The target was the ribosomal silencing factor RsfS from Membranihabitans. The site on it combined strand residues, a run of loop and a helical stretch near the C-terminus, offering both aromatic side chains and polar groups to the binder, a nanobody (VHH). None of these binders was made or tested, so every structure and binding effect here is a computed prediction.

Target sequence: MQAKLREKVEYQREELNNFIVDSLQDSKAKDIVKFDLRNLQTPPTDFFIICEADSVTHVKAIAEHVEKDLKVDFHLLPANTDGKNNATWIALDYFTTIVHVFLRETREFYNLEGLWRDAAITEYDNE

Starting nanobody: DVQLQASGGGSVQAGGSLRLSCVASQNVSSFLAMGWYRQVPGSQRERVALIIRRVKGYAGSVEGRFTISRDNAKNSIYLQMNNLKPEDSAVYYCRADSNPGYWGQGTQVTVSS

Predicted structure:
Amino acid sequence: MQAKLREKVEYQREELNNFIVDSLQDSKAKDIVKFDLRNLQTPPTDFFIICEADSVTHVKAIAEHVEKDLKVDFHLLPANTDGKNNATWIALDYFTTIVHVFLRETREFYNLEGLWRDAAITEYDNE
Amino acid sequence: DVQLQASGGGSVQAGGSLRLSCVASQNVSSFLAMGWYRQVPGSQRERVALIIRRVKGYAGSVEGRFTISRDNAKNSIYLQMNNLKPEDSAVYYCRADSNPGYWGQGTQVTVSS
Repeated sequence: MQAKLREKVEYQREELNNFIVDSLQDSKAKDIVKFDLRNLQTPPTDFFIICEADSVTHVKAIAEHVEKDLKVDFHLLPANTDGKNNATWIALDYFTTIVHVFLRETREFYNLEGLWRDAAITEYDNE
Repeated sequence: DVQLQASGGGSVQAGGSLRLSCVASQNVSSFLAMGWYRQVPGSQRERVALIIRRVKGYAGSVEGRFTISRDNAKNSIYLQMNNLKPEDSAVYYCRADSNPGYWGQGTQVTVSS
């Protein structure tokens, strides 16, 4: 019985994450990477999805596009959003997944890949 | 401009514990991320811990021994450091990780064998 619930939950997370990646690709986000955090010792969130853009205007546009797509097609609103004022780093919190949209220079500075080295990583093609 | 005040450093024998505190002059919930860094003279600052919303990350050398936490009501972040080792001796800095970032003044931690 627990195995059937876990399989359903994993399918729903995968479907959500795939939809987010498609939305990011449609909005021309670059260098999209998914971090699987489920094997780490203290994960309140299962995934990070990280991408970048070369201007703050584009960063903001990507975040707005993802929010719209998830609201319209997935009926999902973020629990929280951060960083929209400066738009050098915007985070969209969808509970099991946090989407990070970075200005390229800001992504390079924070280097989240270096901090969560043990996360399983999936890289996606740019469109 | 944001000011960060770090405190709680001191001298302790190996195996001991210390708790560092960092108080911000503005609401800490307004920062996307906050973290702790440390520096030994002659070296660059290294990231020790980062908290992004509710997700915590640690340098491998401190994982399992150190815990970062945020208290929005007190405008503070903390670093609980357990089972301290001589190699943990450094000046510890807190940072509000937004662009631009804001650094606190350092607090010295000295661990003797």

Residues are numbered sequentially along each chain, not by an antibody scheme. In the starting model, CDR1 lay against target W89, CDR2 reached target F48, D93 and W116, and CDR3 met target F109 and Y110. Each mutant was made from the best design so far and compared with it.

## Mutant 1: P100G

With P100G in CDR3, the complex was predicted to form more readily. The proline had no steady contact, and the glycine only grazed target N86, but its neighbours shifted. Binder N99 gained a hydrogen bond to the target N86 backbone, while a hydrogen bond from binder D97 to target Y110 replaced the backbone bonds from binder D97 and S98. Removing the rigid ring probably let the loop settle differently. G100 was kept.

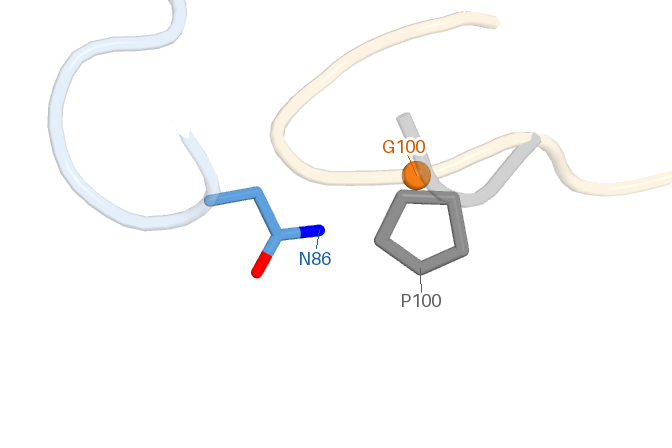
P100G near target N86, with the old binder laid onto the new pose; in close-ups the old side chain is gray, the new one orange and target residues blue. In every panel, a dashed line is a polar contact in that particular model; only those that persist from model to model count as bonds in the text.

## Mutant 2: I52R

I52R, in CDR2, appeared to leave predicted affinity far lower. The isoleucine had nestled among target F48, W89, L112 and W116, whereas the arginine mutant could not be placed with confidence. A long, charged side chain was presumably a poor match for that hydrophobic pocket, and I52 stayed.

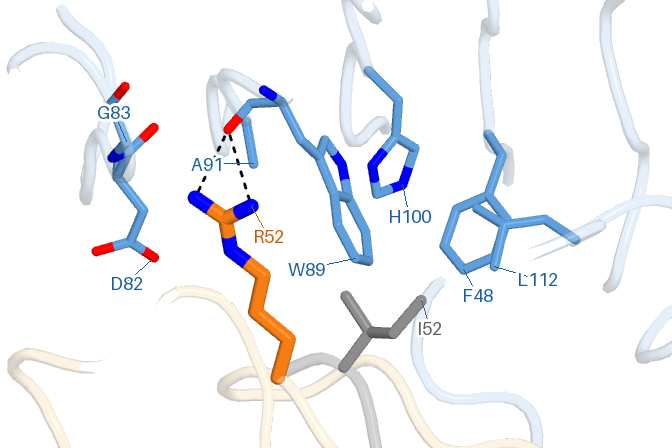
I52R with target F48, W89 and L112.

## Mutant 3: N99D

Next came N99D in CDR3, and modelled binding improved over the best design so far. The asparagine had touched only target N86. The aspartate lay along target G83, N85 and N86, hydrogen bonding to the backbones of the last two and to the N85 side chain. Binder D97 also came to rest on target W89. A carboxylate accepts hydrogen bonds at both oxygens, which likely suited the loop's NH groups. D99 was carried forward.

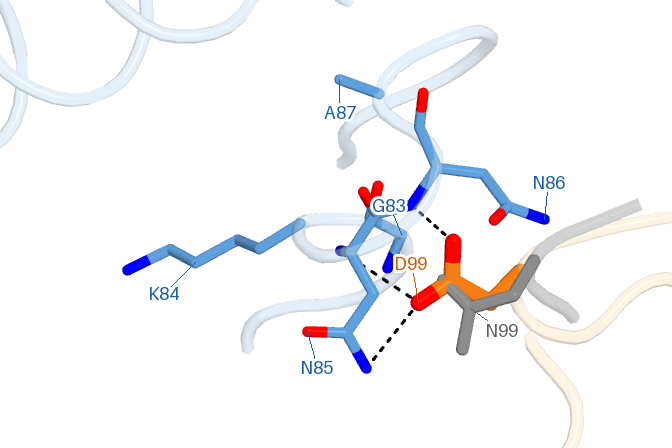
N99D beside the target loop from G83 to A87.

## Mutant 4: R54W

According to the model, R54W in CDR2 likely weakened binding a great deal. The arginine had formed a salt bridge with target D93, hydrogen bonded to target T45 and the F95 backbone, and leaned on target P44. Tryptophan lay against target N80, A91 and D93 with none of those bonds, and binder I52 lost touch with target W116. Bulk apparently could not substitute for the polar network, so R54 remained.

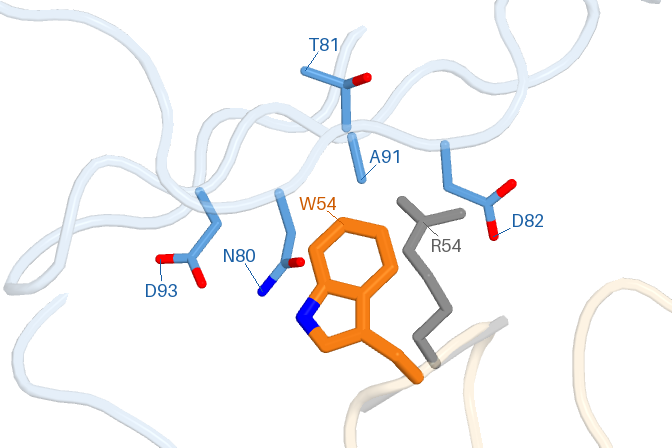
R54W near target N80, A91 and D93, with the old binder laid onto the new pose.

## Mutant 5: D99S

The predicted outcome of D99S was a large loss of binding. Serine still touched target N86 and bonded to it through its own backbone, but the aspartate's other loop contacts vanished, as did the packing of binder D97 on target W89. A short, neutral hydroxyl seemed unable to do the carboxylate's job, and the mutant was dropped.

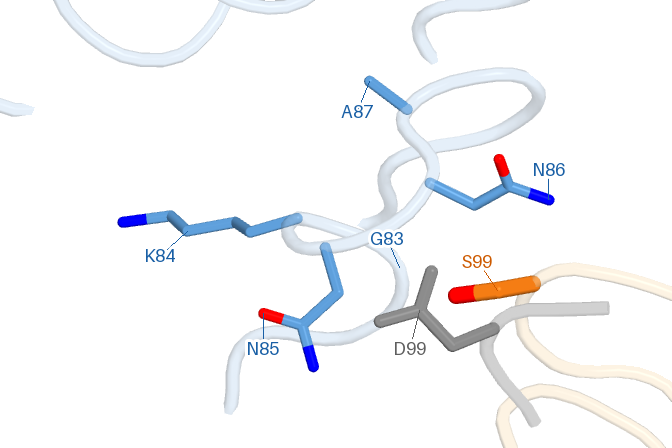
D99S beside target G83 to A87.

## Mutant 6: D99Y

With D99Y, the modelled complex formed far less readily. Tyrosine merely rested on target N86, making none of the aspartate's hydrogen bonds, and binder D97 again left target W89. Extra surface seemed of little use against this polar loop. D99 stayed.

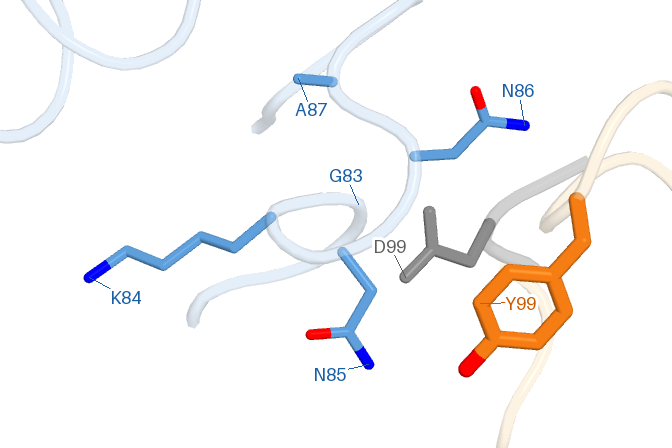
D99Y beside target G83 to A87.

## Mutant 7: I52F

It seemed that I52F left computed affinity much lower. No reliable binding arrangement emerged to replace the isoleucine's fit among target F48, W89, L112 and W116. Phenylalanine is also hydrophobic, so size or shape was the likelier problem, and I52 was retained.

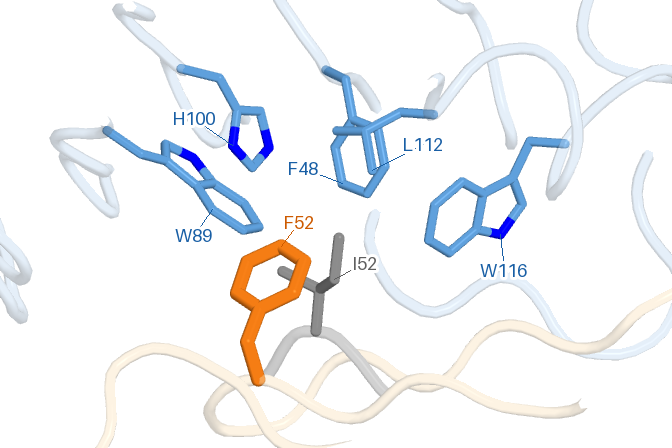
I52F with target F48, W89, L112 and W116.

## Mutant 8: V55K

For V55K in CDR2, predicted binding deteriorated sharply. Valine had sat against target Q41, T45, F48 and W116, while the lysine mutant had no dependable position on the target. Forcing a long, charged side chain against two aromatic rings was probably costly. V55 was kept.

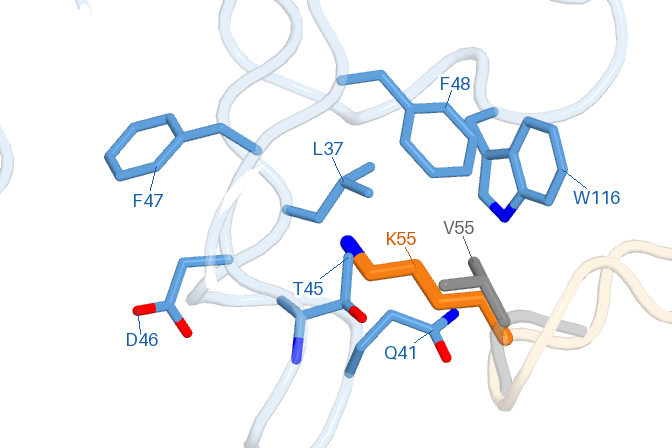
V55K near target Q41, T45, F48 and W116, with the mutant laid onto the earlier design's pose.

## Mutant 9: R95H

Going by the model, R95H in CDR3 likely enhanced binding. Arginine had lain on target F109 and hydrogen bonded to target Y110. Histidine kept a bond to Y110 and packed against it too. Binder Y37 took over the F109 contact, binder L50 reached target Y110, and binder V55 traded target T45 for L37. The compact ring may have let the surfaces fit more closely. H95 was adopted.

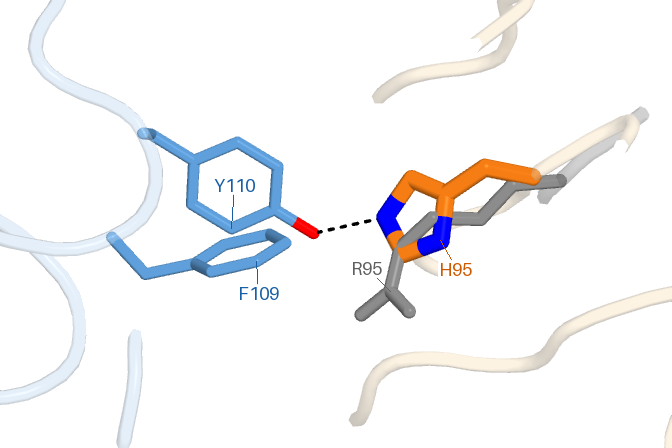
R95H with target F109 and Y110.

## Mutant 10: Y58W

The result of Y58W in CDR2 was a predicted loss of binding. Tyrosine had only brushed target L115, and the tryptophan showed a backbone hydrogen bond to target R117 but no packing for its larger ring. These contacts did not explain the decline. Y58 stayed.

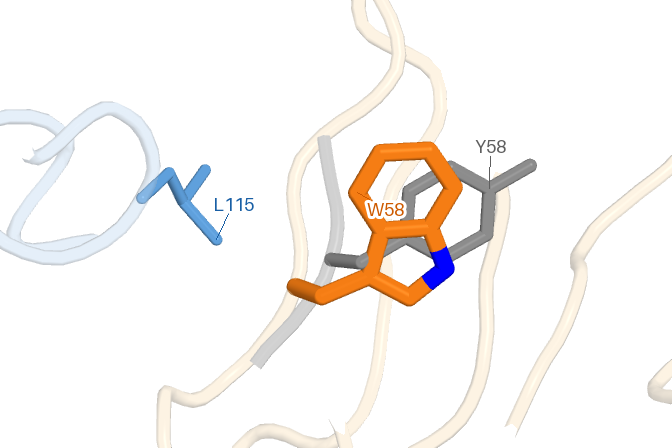
Y58W near target L115.

## Mutant 11: I52W

Once I52W was introduced, the complex was expected to form much less readily. As with arginine and phenylalanine, the model could not settle on a bound arrangement. All three are larger than isoleucine, suggesting that the pocket between target F48, W89, L112 and W116 had little spare room. The mutant was discarded.

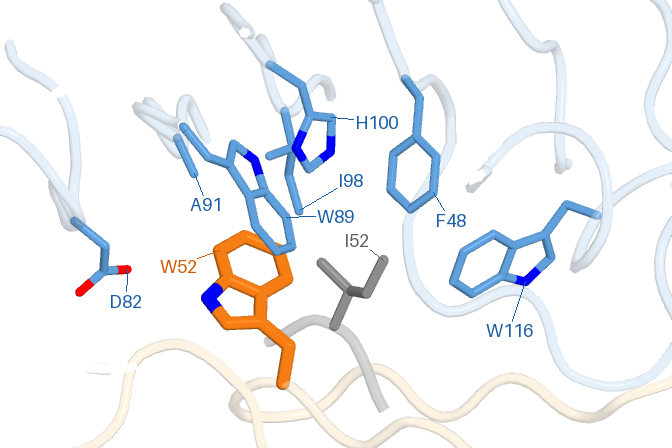
I52W with target F48, W89 and W116.

## Mutant 12: Y58F and D99H

Together, Y58F and D99H appeared to leave predicted affinity far lower. Binder F58 was as peripheral as the tyrosine, just skimming target L115 and R117. Binder H99 touched target N85 and N86 but kept only the hydrogen bond from its own backbone. The earlier mutants made losing the aspartate the natural suspect, though neither replacement was tried alone. Neither was kept.

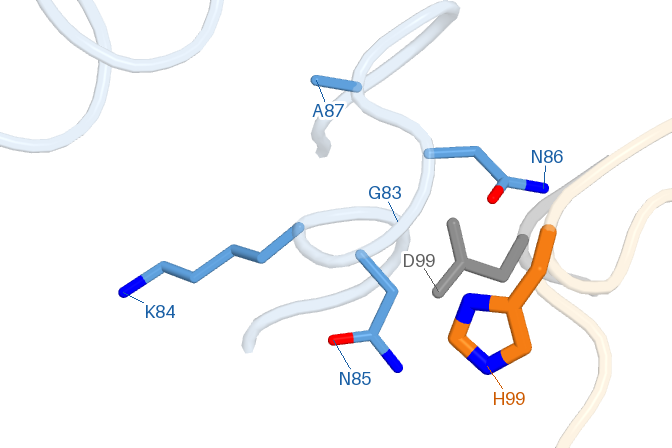
D99H beside target G83 to A87.

## Mutant 13: G57F

With G57F in CDR2, computed binding fell well below that of the best design so far. Glycine had scarcely touched target L115 and W116, and phenylalanine packed against both, plus target F48. However, binder L50 lost target L115, binder I52 lost target W116, and binder K56 lost its backbone bond to W116. The ring seemed to make its contacts by displacing its neighbours. G57 remained.

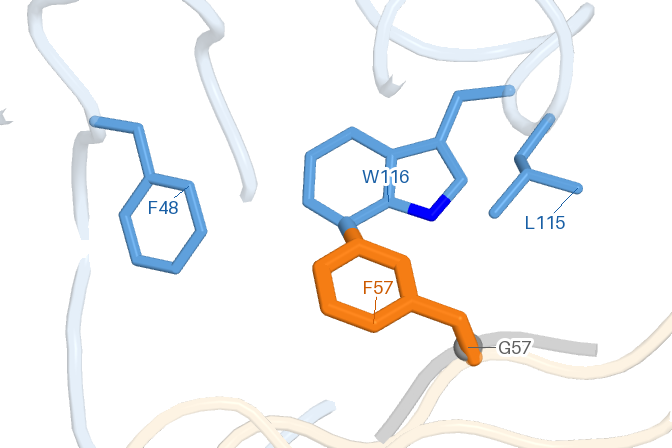
G57F with target F48, L115 and W116.

## Mutant 14: S30D

The model suggested that S30D in CDR1 had no real effect on binding. Serine and aspartate alike only grazed target D82, probably too loosely for the added like charge to matter. S30 was left in place.

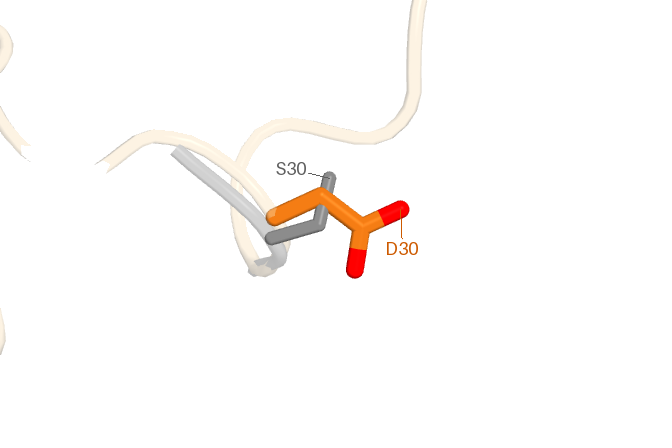
S30D, with no target residue close enough to be drawn.

## Mutant 15: D99A

The computed outcome of D99A was a steep drop in binding. Alanine retained only the hydrogen bond from its backbone to target N86. Farther away, binder I52 lost target F48, V55 lost target L37, and H95 lost its bond to target Y110, although binder R53 gained packing on target D82. The aspartate may therefore have steadied the wider interface, and it stayed.

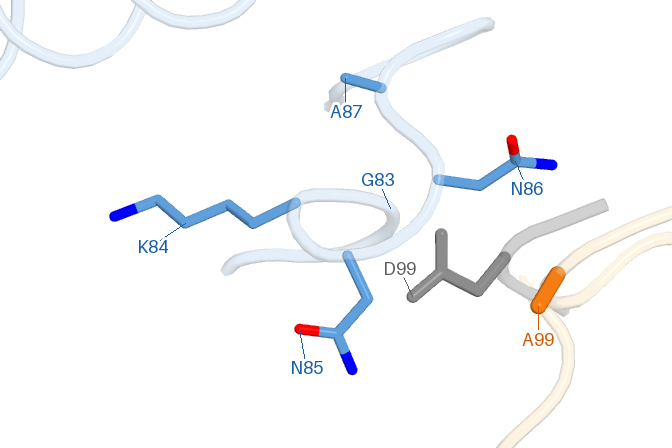
D99A beside target G83 to A87.

## Mutant 16: R53V and K56P

After R53V and K56P in CDR2, the complex was predicted to form more readily. Binder V53 kept the arginine's contact with target I98 but gave up its salt bridge with target D82. Binder P56 preserved the backbone hydrogen bond to target W116. Binder A33 gained target Y110, I52 gained target L115, and R54 swapped its bond to target T45 for one to the P44 backbone. A stiffer, better seated loop was a plausible cause, but the two effects could not be separated. Both replacements were carried forward.

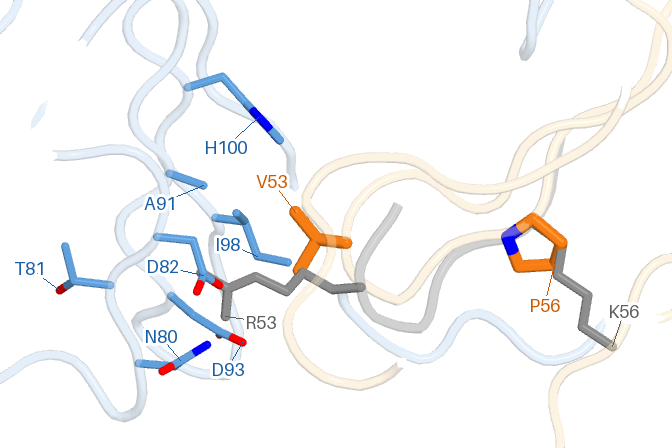
R53V and K56P, with target residues including D82, D93 and I98.

## Mutant 17: A59L

A59L, in CDR2, seemed to leave predicted affinity about where it was. Alanine had lightly touched target R117, and leucine made no lasting contact. R117 also lost a backbone hydrogen bond from binder Y58 and a salt bridge with binder E63, suggesting that this edge contributed little. A59 was retained.

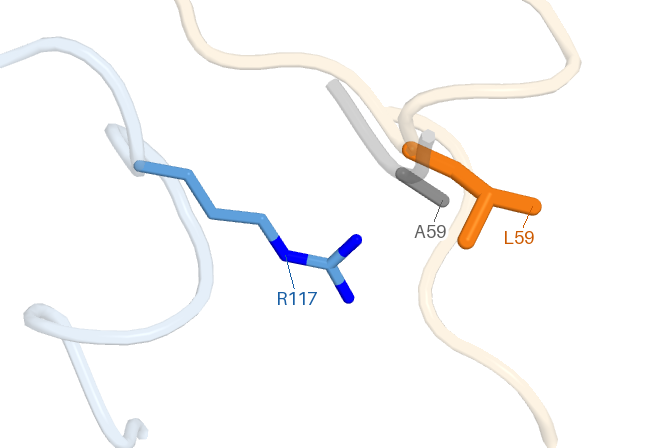
A59L near target R117.

## Mutant 18: D99E

Then came D99E, and modelled binding held roughly steady. Glutamate covered the same target residues as aspartate and hydrogen bonded to the backbone from G83 through N86, though not to the N85 side chain. This supported the idea that the carboxylate mattered more than its exact reach. With no clear gain, D99 stayed.

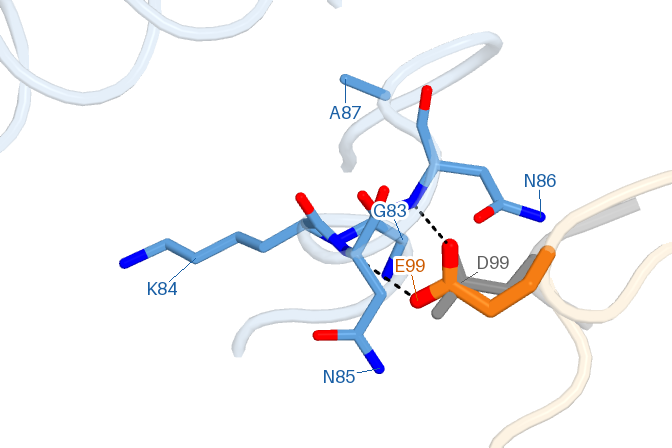
D99E beside target G83 to A87.

## Mutant 19: A33V

By the model's account, A33V in CDR1 likely diminished binding greatly. Alanine had touched target W89 and Y110, but valine kept only W89. Binder Y37, L50 and I52 lost target F109, Y110 and L115 respectively, while binder R54 and V55 regained target T45. The two extra methyl groups may have wedged the nanobody away from the helical stretch. A33 was kept.

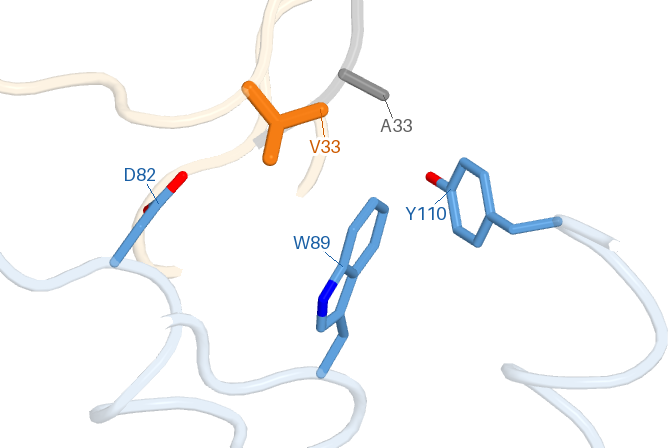
A33V with target D82, W89 and Y110.

## The overall best design

The best design was mutant 16, carrying R53V, K56P, R95H, N99D and P100G. It was predicted to bind far better than the starting nanobody, with a confidently modelled interface.

Final sequence: DVQLQASGGGSVQAGGSLRLSCVASQNVSSFLAMGWYRQVPGSQRERVALIIVRVPGYAGSVEGRFTISRDNAKNSIYLQMNNLKPEDSAVYYCHADSDGGYWGQGTQVTVSS

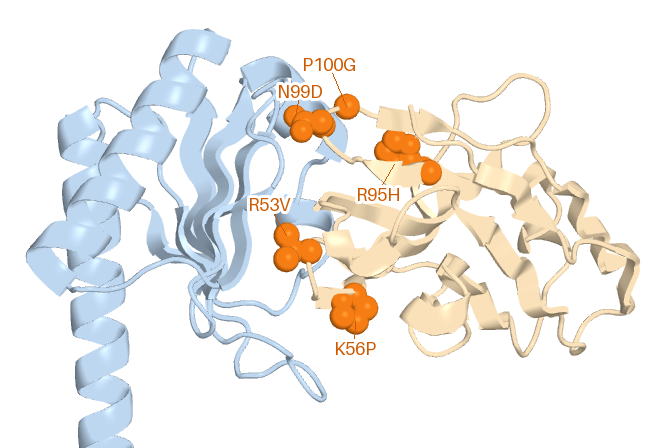
The final complex, with the target pale blue, the binder pale orange and side chains that differ from the start as orange spheres.

## What this target wanted

The predictions favored compact hydrophobic side chains against the target's aromatic patch: isoleucine at binder position 52 among target F48, W89, L112, L115 and W116, and valine at 55 beside it. They also favored keeping binder A33 and G57 small.

Around that core, they favored specific polar partners: arginine at binder 54 for target D93 and nearby backbone, histidine at 95 for target Y110, and aspartate or glutamate at 99 for the target's G83 to N86 loop. Glycine was preferred to proline at binder 100, and V53 with P56 was favored as a pair. Binder positions 30 and 59 each tolerated the one replacement tried.

The changes to avoid, by these predictions, were added bulk at binder 33, 52 or 57, lysine at 55, tryptophan at 54 or 58, and removal of the carboxylate at 99.